Side-chain swaps in a minibinder against Cupin

Cupin target sequence: MNDLSRRHFMRVMSGLALTAPALFSRYATAAPTAQNVQLLRLERNGWVPNNPHLPVIIYQNVLPKAAEMTSPTESLFEKNSWPPQWVASIFTFHHYHSTAHEVLGCVSGNAKVMLGGPGGHVINMSAGDVALLPAGTGHFNDGSSDDFQVVGAYPPHQQWDICRAAPTPEMLQRISQLPFPDSDPVAGQTGPLTHSWQKA

Starting binder sequence: MEKFSIAEEIYKILSKKNPKKTKIEPKALLYIIKELDDDIAKDLIKRFNLTEEDMEAVKEIVKENREKVDEEYKEYLSE

This is the structural model for those sequences.
Amino acid sequence: MNDLSRRHFMRVMSGLALTAPALFSRYATAAPTAQNVQLLRLERNGWVPNNPHLPVIIYQNVLPKAAEMTSPTESLFEKNSWPPQWVASIFTFHHYHSTAHEVLGCVSGNAKVMLGGPGGHVINMSAGDVALLPAGTGHFNDGSSDDFQVVGAYPPHQQWDICRAAPTPEMLQRISQLPFPDSDPVAGQTGPLTHSWQKA
Amino acid sequence: MEKFSIAEEIYKILSKKNPKKTKIEPKALLYIIKELDDDIAKDLIKRFNLTEEDMEAVKEIVKENREKVDEEYKEYLSE
């Protein structure tokens, strides 16, 4: 059967326990804790709605360490019900998504990422860091190394849009009601998402 | 015709000098090429290491194929 990769369109195969994946799980990561997780509640900022109900969650140095970090990060997000869709840089213009929640796992390089729209909050992402962005969260790449890359992942059946203008009432309603998995993209069944994201 | 043929064509132009191992499905580009303004063009030039000539070629293809770009965008939304 096909391996995990960028070509990977896997049907779900729960081959438990058995193979190179078991070897793979020997890579150490820092678990999310109060010291390496930050919650940010972002209010509406002009045309950028942000999310008044769900915080942004920033995880520092939590991804599997490896010489090549993309595949293990994709596998982690997939395992936790956040199917990955991209490996790319963050766009260099302010935008938000009205149709999907988003998790970004940095697998190479570093960037200054501004959250919340113009004049917002700058964070520094480097390989190993994760940003969980609820729908509506403004973001853009405010400067990055040439090798900066993130894995972008979303809840099942959510397709991202790109919004660069004020939301309509229908978009605001959708942002407030989008479902999300019961699992944290990094920690799984119990973690920062399950402690801080409450369903509407 | 094949689904997302215009998205595939544009991705081919964008990716021909791509030293920054970008991994994006070509159809996902429909969200950004649908409304190609200066800020988006600057991002694409940097992301794909394009010349100005390459970027102008992409703009021309989108302009000349406006209806098909919009059709493929709608198709992608329905997936």

All structures and effects on binding described here are computer predictions, not measurements.

1. The first candidate carries Asp37→Val, at a binder loop position whose carboxylate forms a salt bridge with the target's Arg164. The result is a predicted loss, so the starting design remains the incumbent, the best so far. Valine finds no lasting contact, the binder shifts, and its Ile40 and Arg47 stop packing against the target's Arg164 and Ser89, respectively. A well-placed charge pair probably helps hold the binder in position.

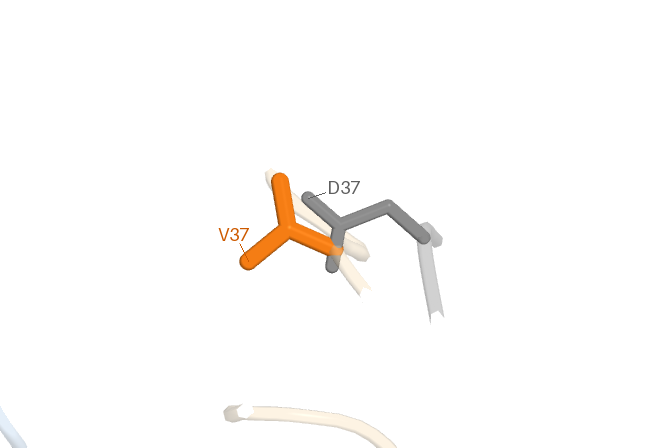
Asp37→Val, with the old binder overlaid on the new pose; old side chains are gray, new ones orange and target residues blue, though none is near enough to appear here. Each close-up shows one of several predicted models, with close polar atoms joined by dashes; only those that persist from model to model count as bonds in the text.

2. Tyr31→Pro alters the binder's second helix, where tyrosine lies against the target's Trp160, Asp161 and Ile162 and hydrogen-bonds to the Trp160 backbone. A large predicted gain makes this the new incumbent. Proline gives up the hydrogen bond but touches the same residues. Some packing is lost elsewhere, while binder Ile32 reaches Trp160 and binder Glu35 forms a salt bridge with the target's Arg164. A compact ring may let the helix settle better than a bulky aromatic one does.

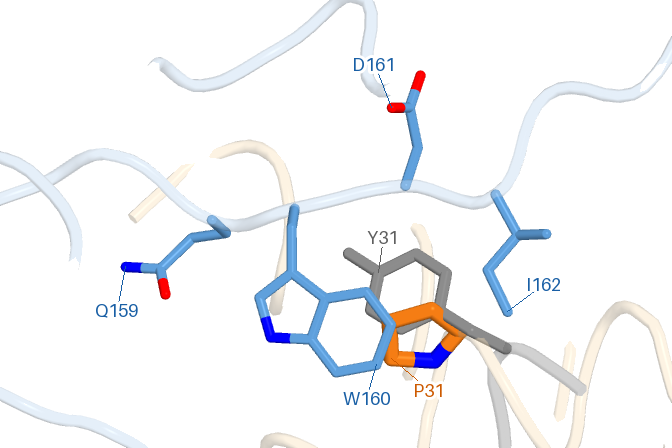
Tyr31→Pro beside target residues Gln159, Trp160, Asp161 and Ile162.

3. Glu25→Leu changes a loop residue whose backbone hydrogen-bonds to that of the target's Gln85. The swap brings a predicted gain and joins Pro31 in the incumbent. Leucine keeps the bond and adds packing against Gln85. Binder Thr22 and Arg47 also come to rest on the target's Ala88, and binder Asp43 on its Thr92. More hydrocarbon against the strand, or removal of the negative charge, could account for the benefit.

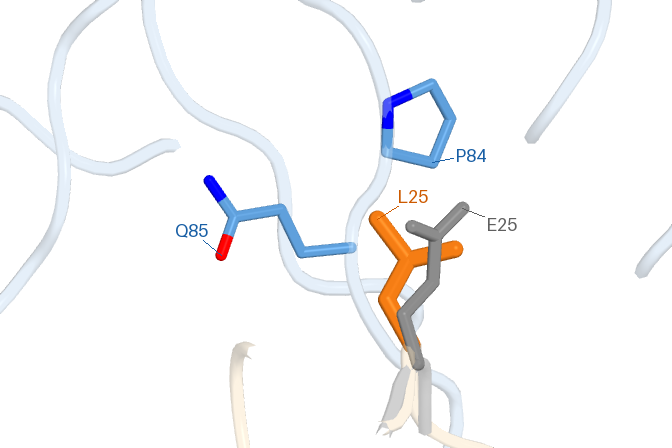
Glu25→Leu with the target's Pro84 and Gln85.

4. Tyr76→Phe removes a hydroxyl from the binder's fourth helix, where tyrosine touches the target's Gln159 and hydrogen-bonds to its Trp160 backbone. Predicted binding is about the same, and the incumbent stays. Phenylalanine retains only the Gln159 packing, suggesting that the hydrogen bond adds little.

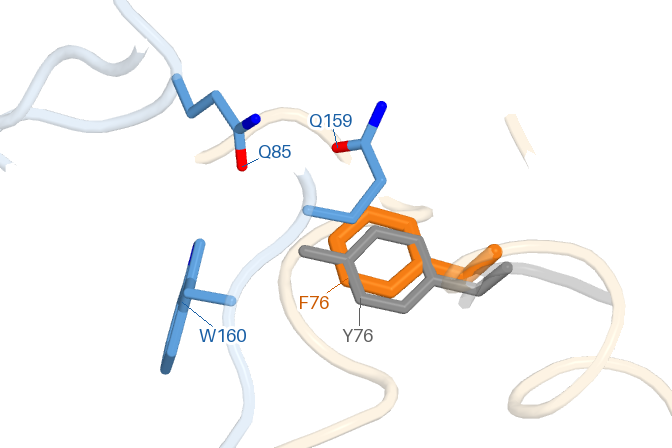
Tyr76→Phe with the target's Gln85, Gln159 and Trp160.

5. Leu25→Lys puts a positive charge where leucine meets the target's Gln85 through packing and a backbone hydrogen bond. The prediction hardly moves, so Leu25 is kept. Lysine preserves both contacts, while binder Ala28 replaces Tyr76 as a hydrogen-bond partner of the target's Trp160. The long hydrocarbon stem of lysine can plausibly stand in for leucine.

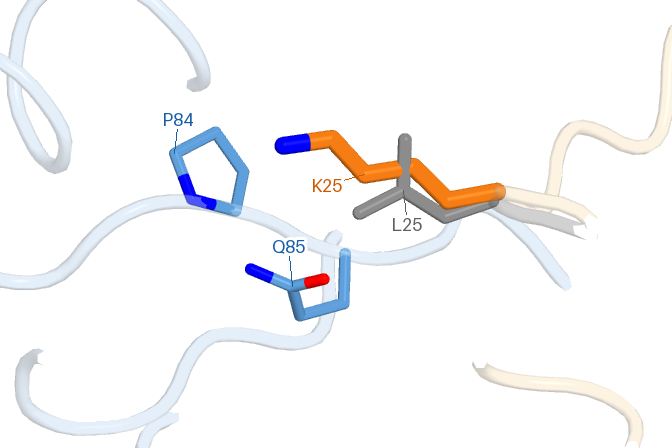
Leu25→Lys next to target residues Pro84 and Gln85.

6. Lys21→Asn shortens a loop residue that, in the incumbent, only grazes the target's Val87 and Gln149. This candidate is predicted to be level with the incumbent and is set aside. Asparagine is just as loosely engaged, and a hydrogen bond to Gln149 passes from binder Lys20 to Thr22. The side chain at position 21 seems to contribute little.

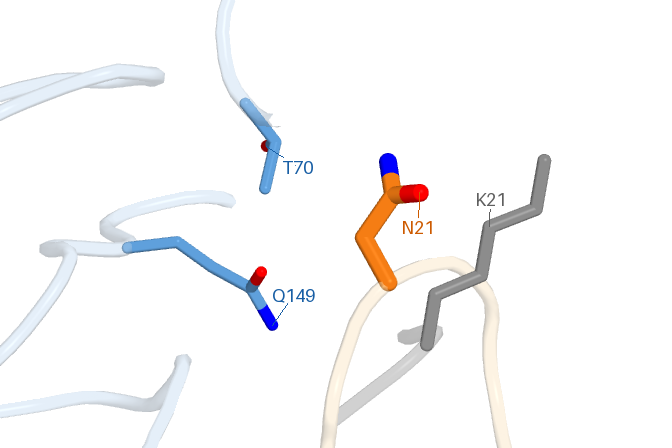
Lys21→Asn with the target's Thr70 and Gln149.

7. Leu77→Ile moves the branch point of a fourth-helix side chain that rests against the target's Gln159. The predicted loss is large, and leucine stays. Isoleucine holds no stable contact with the target. Branching next to the backbone restricts a side chain's orientations and is less favorable in a helix, which may be the cause, though the missing contact alone hardly explains so large an effect.

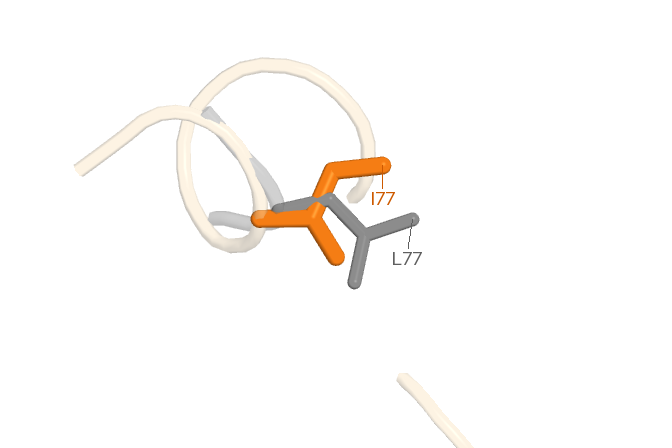
Leu77→Ile, with the old binder overlaid on the new pose and no target residue close enough to draw.

8. Pro31→Phe places an aromatic ring where proline nestles against the target's Trp160, Asp161 and Ile162. A large predicted loss follows, so Pro31 is retained. Phenylalanine touches only Trp160. Binder Tyr76 moves its hydrogen bond to the target's Gln159, and binder Asp43 and Leu77 lose their packing on the target's Thr92 and Gln159. Both aromatic residues fare much worse than proline, which points to a site better suited to a compact shape.

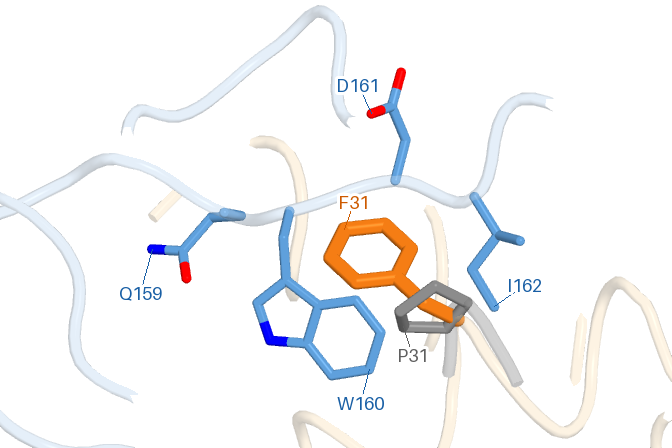
Pro31→Phe beside the target's Gln159, Trp160, Asp161 and Ile162.

9. Leu77→His brings a polar ring to leucine's spot against the target's Gln159. The predicted effect is neutral, leaving the incumbent in place. Histidine touches the target's Thr99 as well as Gln159 and hydrogen-bonds to its Trp160 backbone. Binder Ala28 gains a bond to Trp160 while Tyr76 loses one, so the new contacts may partly just replace old ones.

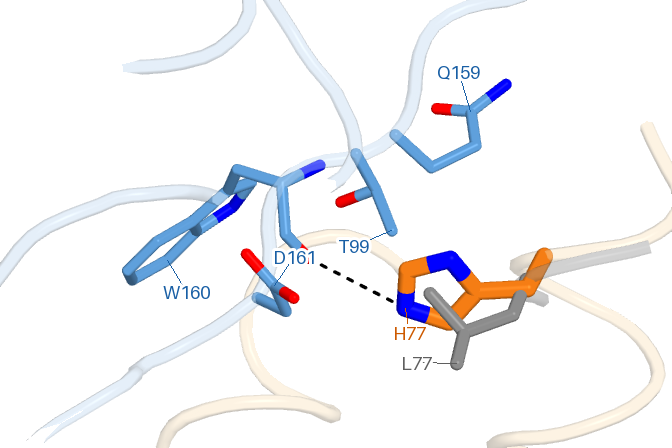
Leu77→His among target residues Thr99, Gln159, Trp160 and Asp161.

10. Leu77→Gln substitutes a flexible amide for the same leucine beside the target's Gln159. Neither gain nor loss is predicted, and Leu77 remains. Glutamine packs against Gln159 and bonds to the target backbone there and at Trp160. Binder Ala28 again takes over from Tyr76 at Trp160, and binder Asp43 loosens its hold on the target's Thr92. Reaching Gln159 appears to matter more than polarity at position 77.

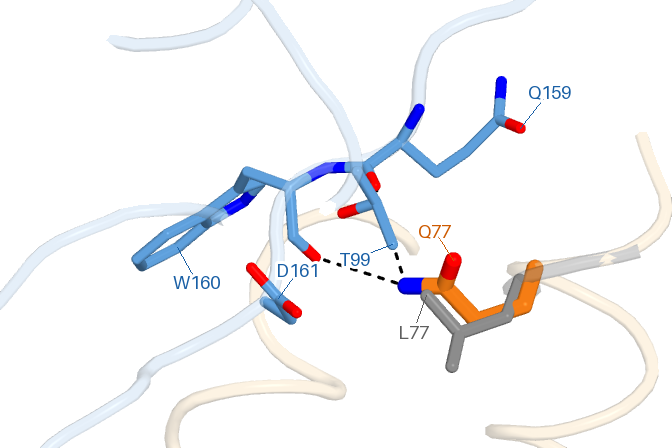
Leu77→Gln with the target's Thr99, Gln159, Trp160 and Asp161.

11. Lys21→Ser trims the lysine that brushes the target's Val87 and Gln149. With predicted binding essentially unchanged, the swap is not carried forward. Serine also makes only glancing contact, although binder Thr22 gains a hydrogen bond to Gln149. Neither length nor charge seems important here.

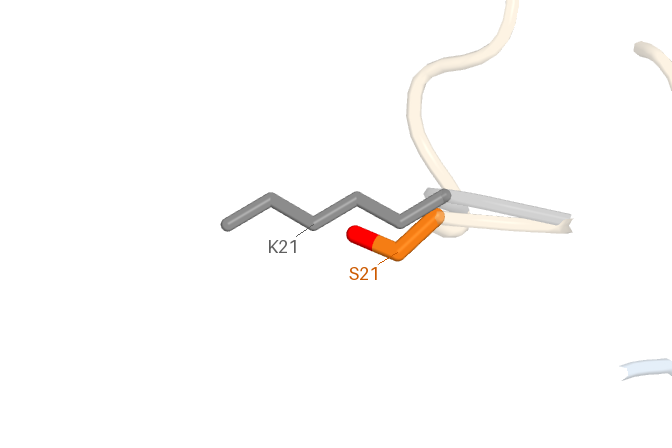
Lys21→Ser, with no target residue near enough to show.

12. Asp37→Glu keeps the charge that pairs with the target's Arg164 but lengthens the side chain by one carbon. The candidate suffers a large predicted loss and is dropped. Glutamate has no steady partner, and other contacts go too: the backbone bonds from binder Lys20 and Glu35 to the target's Gln149 and Arg164, and binder Thr22's packing on its Ala88. Taken with the valine result, this suggests that the salt bridge depends on aspartate's geometry as well as its charge.

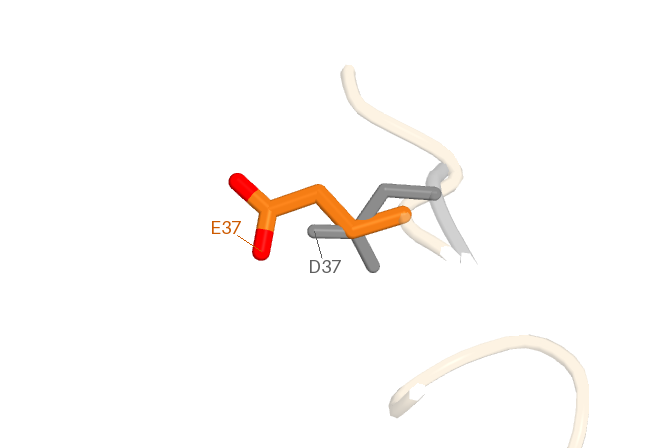
Asp37→Glu, with the old binder superimposed on the new pose and no target residue within drawing range.

13. Glu79→Lys reverses the side-chain charge of the binder's C-terminal residue, which skims the target's His157 and Gln159. The prediction is a near tie, and the incumbent stands. Lysine stays equally peripheral, while binder Tyr76 adds a hydrogen bond to Gln159. The chain end is probably too loosely engaged for its charge to matter.

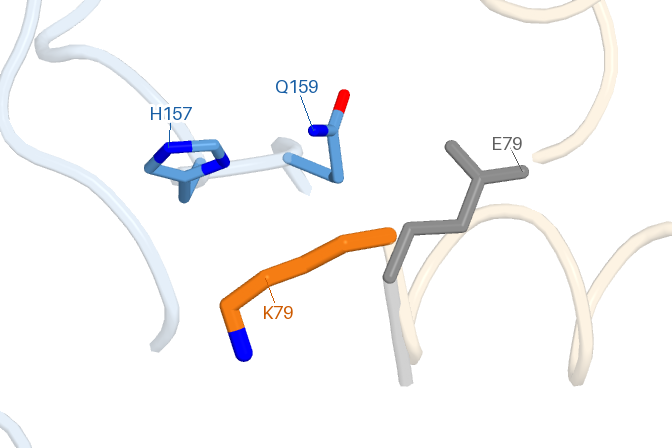
Glu79→Lys near the target's His157 and Gln159.

14. Asp43→Tyr enlarges a third-helix residue that touches the target's Phe91 and Thr92 and hydrogen-bonds to the backbone and side chain of Thr92. Little change is predicted, so Asp43 is kept. Tyrosine still contacts Phe91 but bonds to the target's Ser89 backbone instead. Binder Lys20, Arg47 and Tyr76 gain hydrogen bonds, whereas binder Thr22 and Leu25 lose contact with the target's Ala88 and Gln85. These changes may roughly cancel.

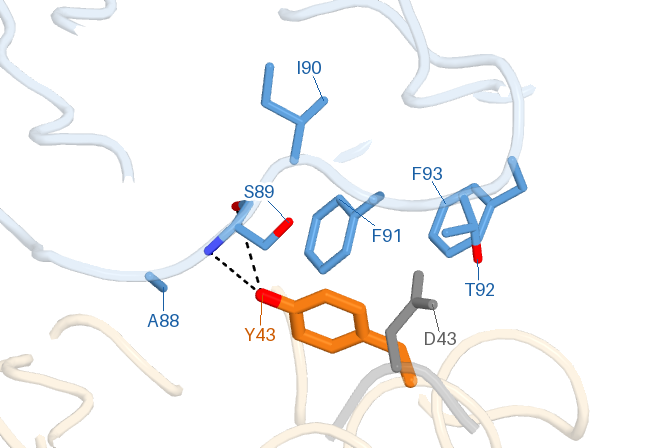
Asp43→Tyr along target residues Ala88 through Phe93.

15. Thr22→Leu puts a larger, nonpolar side chain in the loop where threonine sits against the target's Ala88. This gives a large predicted loss, and the incumbent is unchanged. Leucine makes no persistent contact, and neighboring Lys20 and Lys23 lose their backbone bonds to the target's Gln149 and Val87. New packing by binder Ala28, Ile32 and Ile40 does not compensate. The extra bulk likely pushes the loop off the target's strands.

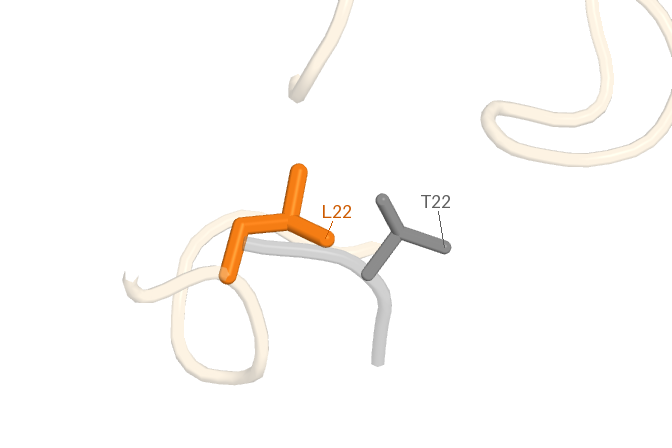
Thr22→Leu, with the old binder overlaid on the new pose and no target residue close enough to appear.

16. Thr22→Ser removes a methyl group from the threonine lying against the target's Ala88. Predicted binding holds about steady, and Thr22 stays. Serine trades that packing for a hydrogen bond to the target's Gln149, so a small, hydroxyl-bearing side chain seems sufficient.

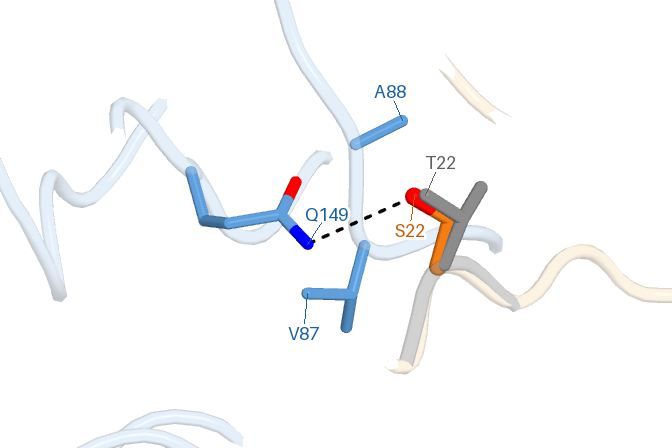
Thr22→Ser with the target's Val87, Ala88 and Gln149.

The best design overall is candidate 3, which carries Tyr31→Pro + Glu25→Leu. It shows a large predicted gain over the start, and its interface is modelled with confidence.

Final binder sequence: MEKFSIAEEIYKILSKKNPKKTKILPKALLPIIKELDDDIAKDLIKRFNLTEEDMEAVKEIVKENREKVDEEYKEYLSE

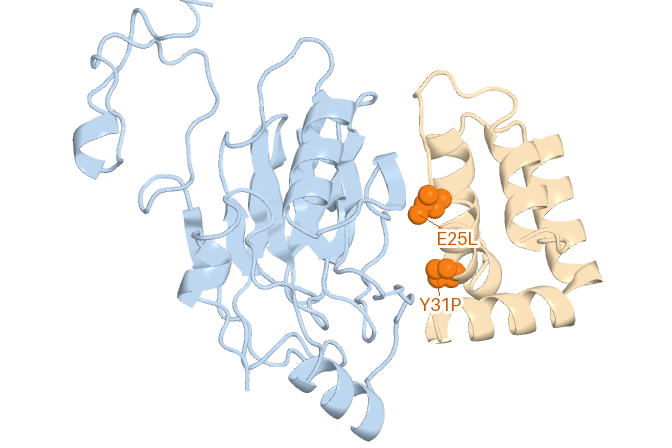
The final complex, with the target pale blue, the binder pale orange and the side chains from Tyr31→Pro + Glu25→Leu as orange spheres.

Against the target's loop from Gln159 to Arg164, the predictions favor closely matched shapes. Binder position 31 does best with compact proline on Trp160, Asp161 and Ile162, and position 37 with aspartate facing Arg164. Position 77 calls for a side chain that reaches Gln159, as leucine, histidine and glutamine all do.

Along the target's strands, the predictions favor a small threonine or serine at binder position 22, and leucine or lysine over glutamate at 25, in a loop that pairs its backbone with the target's Gln85 and Val87. Binder Lys23, Ile24, Ile32, Glu35, Asp39, Ile40 and Arg47 also line the interface, several of them against the target's aromatic Trp86, Phe91 and Phe93, but their preferences are untested. Binder positions 21, 43, 76 and 79 tolerate the swaps tried without predicted benefit.

The predictions argue against aromatic bulk at 31, leucine at 22, isoleucine at 77, and valine or glutamate at 37. Even chemically conservative swaps can carry a large predicted cost on this target when they alter a side chain's length or branching.